Designing a minibinder for a YgjP-like metallopeptidase domain-containing protein

Target sequence: MRVRADGTAHLSIPPRTSLAEARGFLEGHEAWLRTHVARRSQGTPDDGLVPLWGALVTLPAGTAPDELYRAELARALPAAVERAEEAVGARATAWQLRAMSTRWGSCTPRTGRIRVNVRLAAYPPTCLDYVLAHELTHLLEPSHNQRFHVLLARAYPNERAARALLRREARELAATGTSLPGNAAETRDL

Starting binder: MENTVEIFRRGDRITIMIPIYRPEDRDIIRTYQVGDDIYIIIRFYRRGRDYYVEVYYYNRRRGEFRLIQRLRYEEGDAFMVVQ

The two are predicted to dock like this:
């Protein structure tokens, strides 16, 4: 497997391999991808642009994408957490900001600790709000049962729309018209 | 530039934004005054292969000193701790 300058993995696969099989192979090499992205922190995407809060922006020289996303998440998180805590009616005591490959967040209800994927900073801001509400709801109901879904829907009525955005690639969203013209990275209501 | 610890207070809520330092041979200890006689103390240390951050609340006037959080971390992590 070879990593390109834009941080994408280049996978050599047999002809006629299904997309699902190829994705499974990439997911099985998560640690390898993490290492190679970190080693290429000095490289930039081909056009120097990355998605940030649903818009394409220039990646600052010498900055890895995940470093930008961590800083941006750290900047946004205090206010976003306060909004989500008010909406859900629950409070966490510690928030861990981490680059994660298989999920957008997690909650350890026993400790009140919530983990948040820094790559949420690549998506429209509503996606962050949704993930915070989702993980905070686990402090009230640890399981994904009917009670969980009722609580989440009350706290964040737009949860299905945000979830749909998260199933798409952040760069695609930023490129195809979900971004705001000329206002990358600034806070705006969507 | 190097990220730094940021602490801000709104009413009784103290929010502590913690970038991660990687201690080698010695603990890294940072002390921050966040009010009259109120301090936040942050200790970064390594135990074997694992890295930890501990956050303490110290109220000198009331004689209170307590551990708020002890968190295990990896390279690239950051934390927001709320007291």
């Amino acid at each position: 497997m070879r990593v390109r300058a834009d941080g994408t993995a280049h996978l050599s696969i047999p002809p006629r391999t299904s997309l699902a099989e190829a994705r499974g192979f990439l997911e099985g090499h998560e640690a390898w991808l993490r290492t190679h992205v970190a080693r290429r922190s000095q490289g930039t995407p081909d056009d120097g642009l990355v998605p940030l809060w649903g818009a394409l922006v220039t990646l600052p020289a010498g900055t890895a994408p995940d470093e930008l996303y961590r800083a941006e998440l750290a900047r946004a998180l205090p206010a976003a957490v306060e909004r989500a805590e008010e909406a859900v009616g629950a409070r966490a005591t510690a928030w861990q900001l981490r680059a994660m490959s298989t999920r957008w967040g997690s909650c350890t209800p026993r400790t009140g600790r919530i983990r948040v994927n820094v790559r949420l900073a690549a998506y429209p801001p509503t996606c962050l709000d949704y993930v915070l509400a989702h993980e905070l709801t686990h402090l009230l109901e640890p399981s994904h049962n009917q009670r969980f879904h009722v609580l989440l829907a009350r706290a964040y009525p737009n949860e299905r729309a945000a979830r749909a955005l998260l199933r798409r690639e952040a760069r695609e969203l930023a490129a195809t018209g979900t971004s705001l013209p000329g206002n990358a990275a600034e806070t705006r209501d969507l | 530039m190097e990220n730094t610890v940021e602490i801000f207070r709104r009413g009784d809520r103290i929010t502590i934004m913690i970038p991660i330092y990687r201690p080698e041979d010695r603990d890294i200890i940072r002390t921050y005054q966040v009010g009259d006689d109120i301090y936040i103390i942050i200790r970064f240390y390594r135990r074997g292969r694992d890295y930890y951050v501990e956050v303490y609340y110290y109220n000198r006037r009331r004689g209170e000193f307590r551990l708020i959080q002890r968190l295990r971390y990896e390279e690239g992590d950051a934390f927001m701790v709320v007291q």

All structures and outcomes here are computed predictions, and experiments might show something different.

1. What does p.Asn59Asp do at a binder strand 5 position with no lasting target contact? The variant scores level with the starting design, which remains the current lead. The binder shifts, but Asp59 also finds no partner, which may be why its charge matters little.

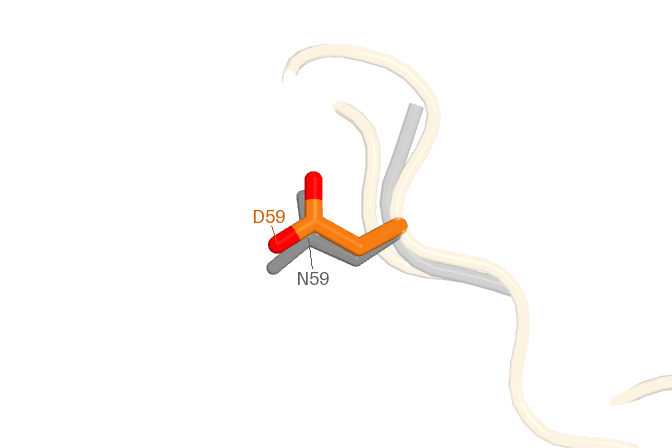
Binder replacement p.Asn59Asp, old side chain gray and new orange, with no target residue (blue in these close-ups) near enough to draw. The close-ups each come from a single predicted structure, whose polar contacts are dashed; the discussion ignores those that don't recur across predictions.

2. How do p.Gln69Met, p.Glu74Arg and p.Val81Ala fare together? Binder Gln69 hydrogen-bonds to target Thr93 and rests against Ala94, binder Glu74 forms a salt bridge with target Arg98, and binder Val81 grazes Thr93 and Ala94. This variant is a far poorer predicted binder. It cannot be placed reliably on the target; repulsion between the new arginine and Arg98 is plausible, but no replacement can be singled out.

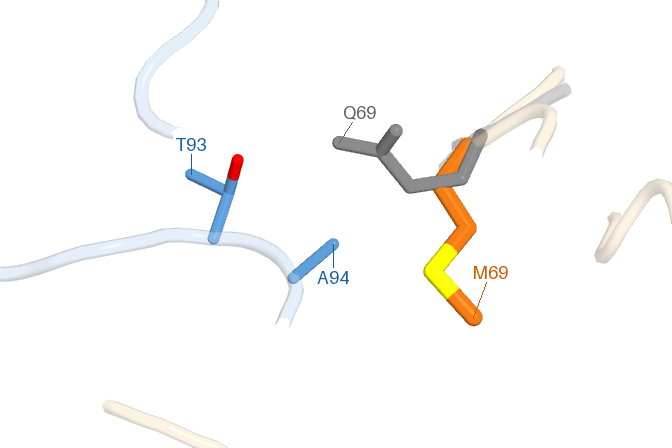
Replacement p.Gln69Met, overlaid on the earlier pose, with target Thr93 and Ala94.

3. What follows from p.Leu71Met in binder strand 6, where leucine lies against target Ala94? The variant scores below the current lead. The binder repositions, and methionine touches both Ala94 and target Arg113, so the contacts do not explain the decline.

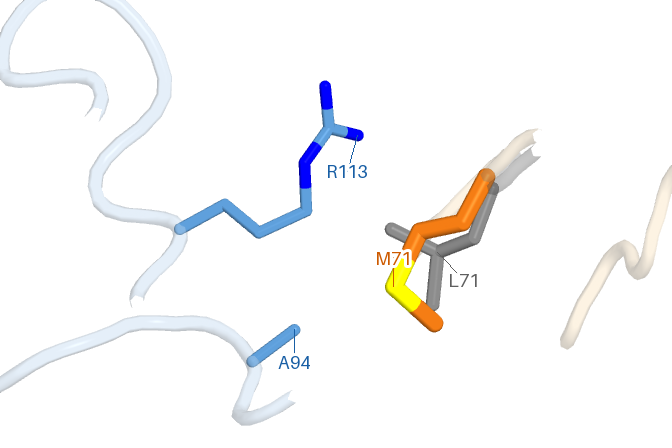
Replacement p.Leu71Met with target Ala94 and Arg113.

4. Does p.Tyr21Asn matter in a binder loop where tyrosine makes no persistent target contact? The variant is far superior by the score and becomes the current lead. Asn21 hydrogen-bonds to target Arg70, as do the backbones of binder Ile20 and Asp77. Binder Ala78 now nestles against target Leu97, while binder Leu71 eases off target Ala94. The smaller polar side chain probably lets several partners gather around the arginine, a versatile hydrogen-bond donor.

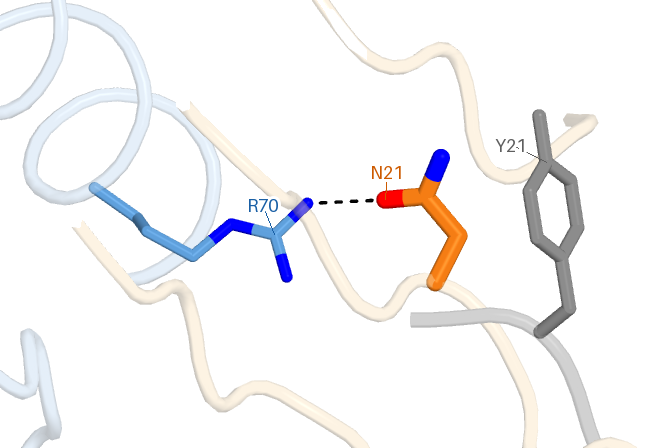
Replacement p.Tyr21Asn with target Arg70.

5. What comes of p.Thr15Ile, p.Ile28Val and p.Glu75Ala, in binder strand 2, strand 3 and a loop, all without regular target contact? The result is a better predicted binder, and all three are carried forward. The new residues still lack partners, but the binder shifts. Its Arg10 meets target Pro78 and Ala79, its Arg13 leaves target Glu82 for Arg91, and its Met17 leaves Pro78. The benefit seems indirect and cannot be assigned to one replacement.

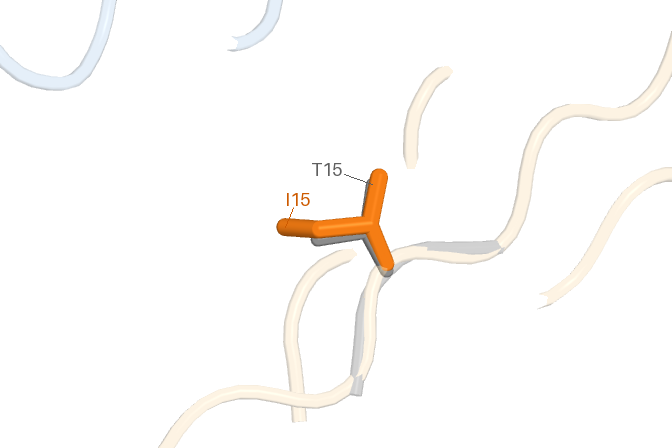
Replacement p.Thr15Ile, with no target residue close enough to draw.

6. How does the current lead respond to p.Phe8Asp, p.Gly76Asp and p.Val82Thr? Binder Phe8 sits against target Pro78, while the backbones of binder Gly76 and Val82 hydrogen-bond to target Arg70 and Thr93, respectively. The variant is far inferior by the score. Asp8 loses the proline, Asp76 keeps its backbone bond, and Thr82 only brushes target Ala92 and Thr93. Trading an aromatic ring for a charge beside nonpolar proline is a likely cost, though it is not tested alone.

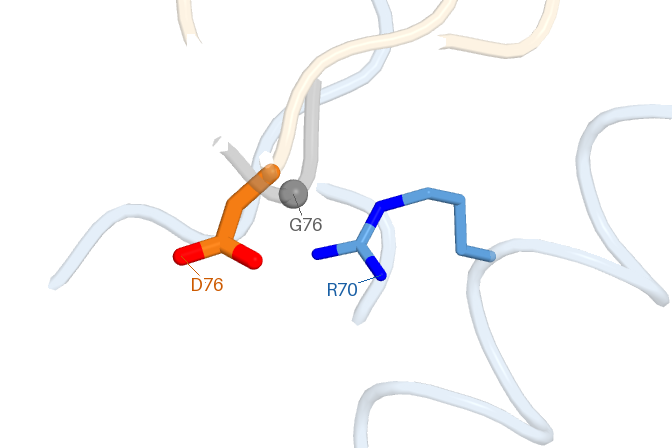
Replacement p.Gly76Asp with target Arg70.

7. What about p.Val82Leu in binder strand 7, where valine pairs backbone to backbone with target Thr93? Predicted binding is about unchanged, and valine stays. The binder shifts, leaving leucine in glancing contact with target Ala92, Thr93 and Trp95. This backbone bond near the chain's end therefore seems dispensable.

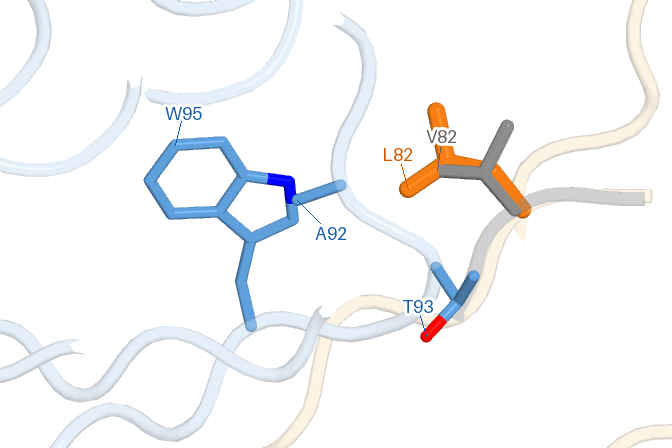
Replacement p.Val82Leu with target Ala92, Thr93 and Trp95.

8. What does p.Pro19Phe do in binder strand 2, where proline just reaches target Arg70? The variant scores above the current lead and takes its place. Phe19 lies against target Arg70 and Ala74. Its broad ring probably covers helix surface that proline leaves open, suiting both alanine's methyl group and arginine's long side chain.

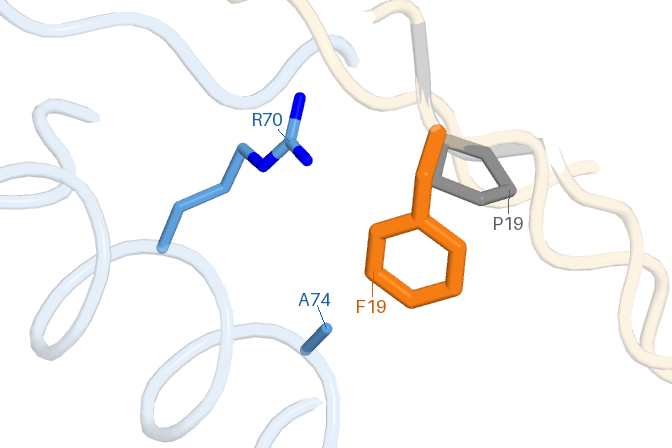
Replacement p.Pro19Phe with target Arg70 and Ala74.

9. How does p.Ala78Met fare in binder strand 7? Alanine touches target Arg70 and Leu97 and pairs with the Leu97 backbone. The variant scores far below the current lead. Methionine keeps those contacts and adds target Ala74, but binder Phe19, Ile20 and Asn21 all lose their hold on Arg70. The longer side chain apparently crowds the arrangement around that arginine.

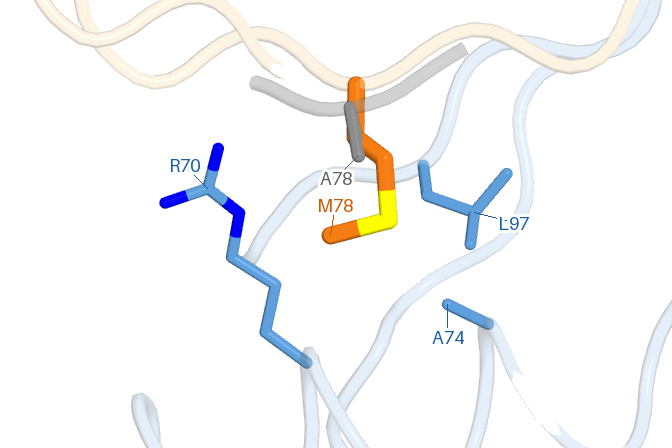
Replacement p.Ala78Met with target Arg70, Ala74 and Leu97.

10. What happens when p.Asn21Tyr, p.Asn59Asp and p.Ala78Val are combined? Binder Asn21 hydrogen-bonds to target Arg70, Asn59 has no target partner, and Ala78 contacts target Arg70 and Leu97. The combination is a poorer predicted binder. Valine preserves alanine's contacts, but Tyr21 loses the hydrogen bond and binder Phe19 parts from Arg70. Variants 1 and 4 point to the returning tyrosine as the likely cause, although valine's bulk may contribute.

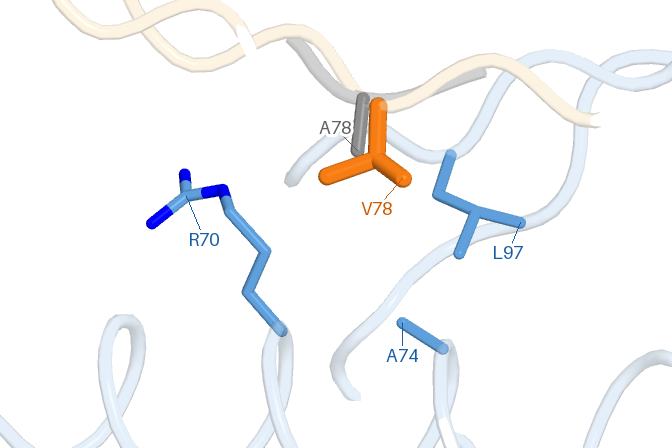
Replacement p.Ala78Val with target Arg70, Ala74 and Leu97.

11. Does p.Phe8Trp make a difference where binder strand 1 rests on target Pro78? The two designs score about alike, so phenylalanine is retained. Tryptophan also covers Pro78, while binder Met17 gains contact with that proline and binder Arg10 loses it. Either aromatic ring seems adequate.

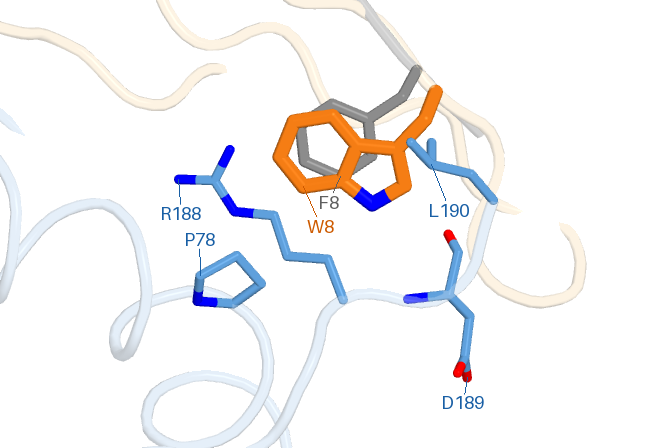
Replacement p.Phe8Trp with target Pro78, Arg188, Asp189 and Leu190.

12. What is the joint effect of p.Arg10Val, p.Arg13Met and p.Glu74Gln? These binder residues form salt bridges with target Glu82, Glu85 and Arg98, respectively, and Arg10 also lies along target Pro78 and Ala79. By the score, the variant is far inferior. No dependable placement emerges, so its contacts are unknown. Removing these complementary charges together probably costs the binder its orientation, but their separate shares are unresolved.

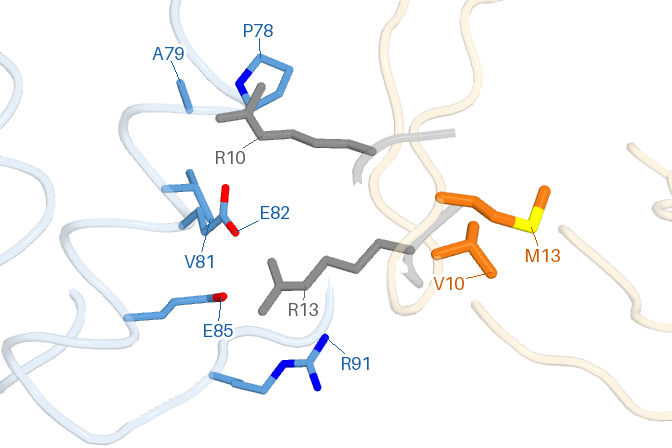
Replacements p.Arg10Val and p.Arg13Met, overlaid on the earlier pose, with target Pro78, Ala79, Val81, Glu82, Glu85 and Arg91.

13. How does p.Arg13Lys fare in binder strand 2, where arginine pairs with target Glu85 but sits near the positive target Arg91? It roughly ties with the current lead and is not kept. The binder shifts, and lysine loses the salt bridge while staying near Arg91, suggesting that this bridge contributes little.

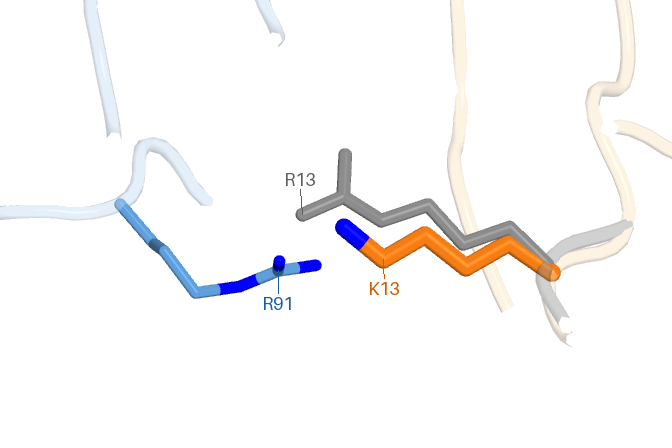
Replacement p.Arg13Lys with target Arg91.

14. What does p.Met1Lys do at the binder's N-terminus, where methionine has no settled target contact? The score hardly moves, and methionine stays. Lysine forms a salt bridge with target Glu67, but an ion pair on a presumably mobile chain end may be worth little.

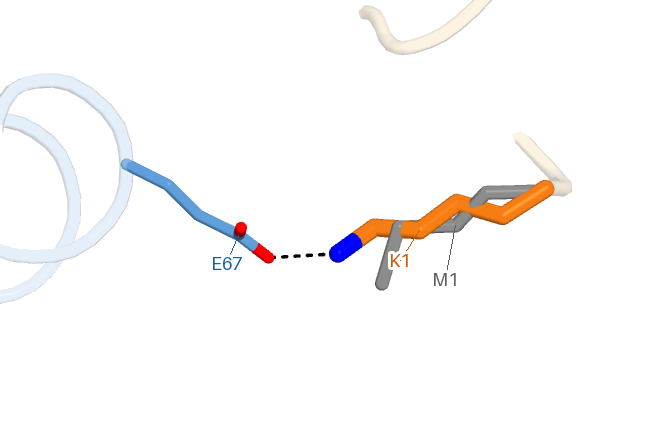
Replacement p.Met1Lys with target Glu67.

15. What if p.Arg13His replaces the binder arginine that bridges to target Glu85 beside target Arg91? The variant is a comparable predicted binder, and the current lead stands. Histidine only skims Arg91. As with lysine, the salt bridge appears expendable.

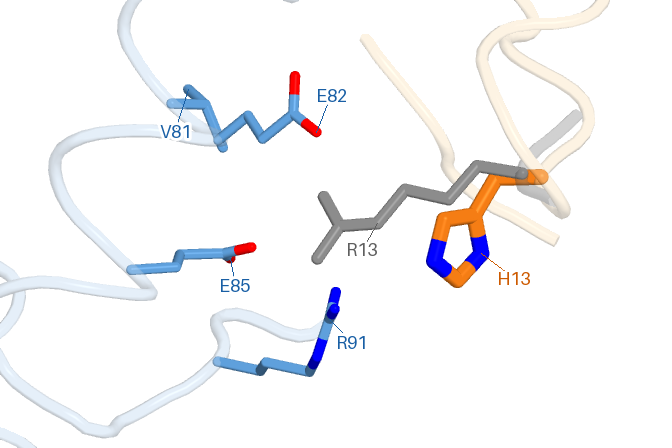
Replacement p.Arg13His with target Val81, Glu82, Glu85 and Arg91.

16. How do p.Pro23Leu, p.Ile42Val and p.Leu71Met act together? Binder Pro23, in a loop, and Ile42, in strand 4, lack stable target contacts, while Leu71 grazes target Ala94 and Arg113. The variant scores on a par with the current lead and is not adopted. Contacts at these positions are unchanged, though binder Glu74 now also leans on target Arg98. The cost of methionine in variant 3 is not evident here, perhaps because position 71 is now peripheral or the other replacements compensate.

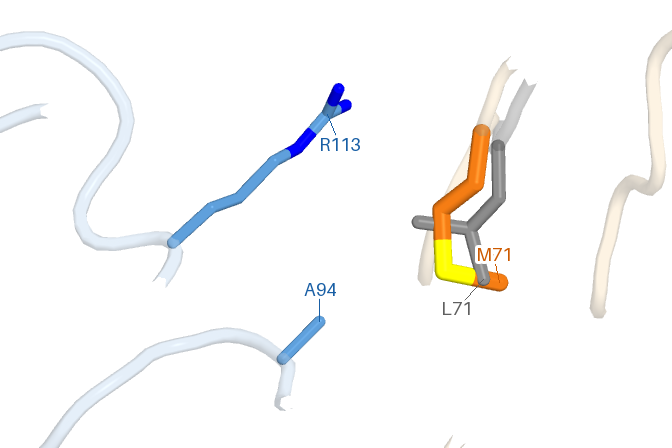
Replacement p.Leu71Met with target Ala94 and Arg113.

The best design overall is variant 8, which carries p.Thr15Ile, p.Pro19Phe, p.Tyr21Asn, p.Ile28Val and p.Glu75Ala. It is a far better predicted binder than the start, with a confidently modelled interface.

Final binder: MENTVEIFRRGDRIIIMIFINRPEDRDVIRTYQVGDDIYIIIRFYRRGRDYYVEVYYYNRRRGEFRLIQRLRYEAGDAFMVVQ

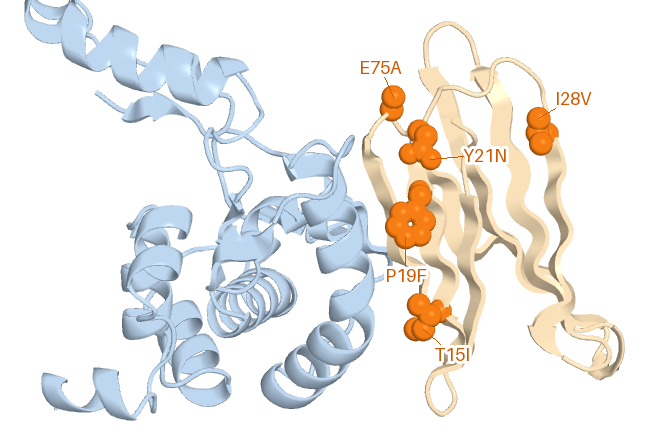
The final complex, target pale blue and binder pale orange, with side chains that differ from the start as orange spheres.

The predictions favor a binder that surrounds target Arg70, with a small hydrogen-bonding side chain at binder position 21, an aromatic ring at 19 and a small residue such as alanine at 78. Binder strand 7 pairs with the target's strand, joining Ala78 to target Leu97 and Met80 to target Trp95. Met80, never varied, also sets its hydrophobic side chain against target Leu77, Pro78 and Val81.

They also favor an aromatic residue at binder position 8 over target Pro78, and retaining complementary charges: binder Arg10 faces target Glu82, and binder Glu74 and Asp77 face target Arg98. Evidence for needing these features comes only from combined replacements, and Asp77 is untested. Binder positions 1, 13, 59 and 82 tolerate the single replacements tried. The changes to avoid in the binder are methionine at 78, tyrosine at 21, removing several salt bridges at once and, probably, a negative charge at 8.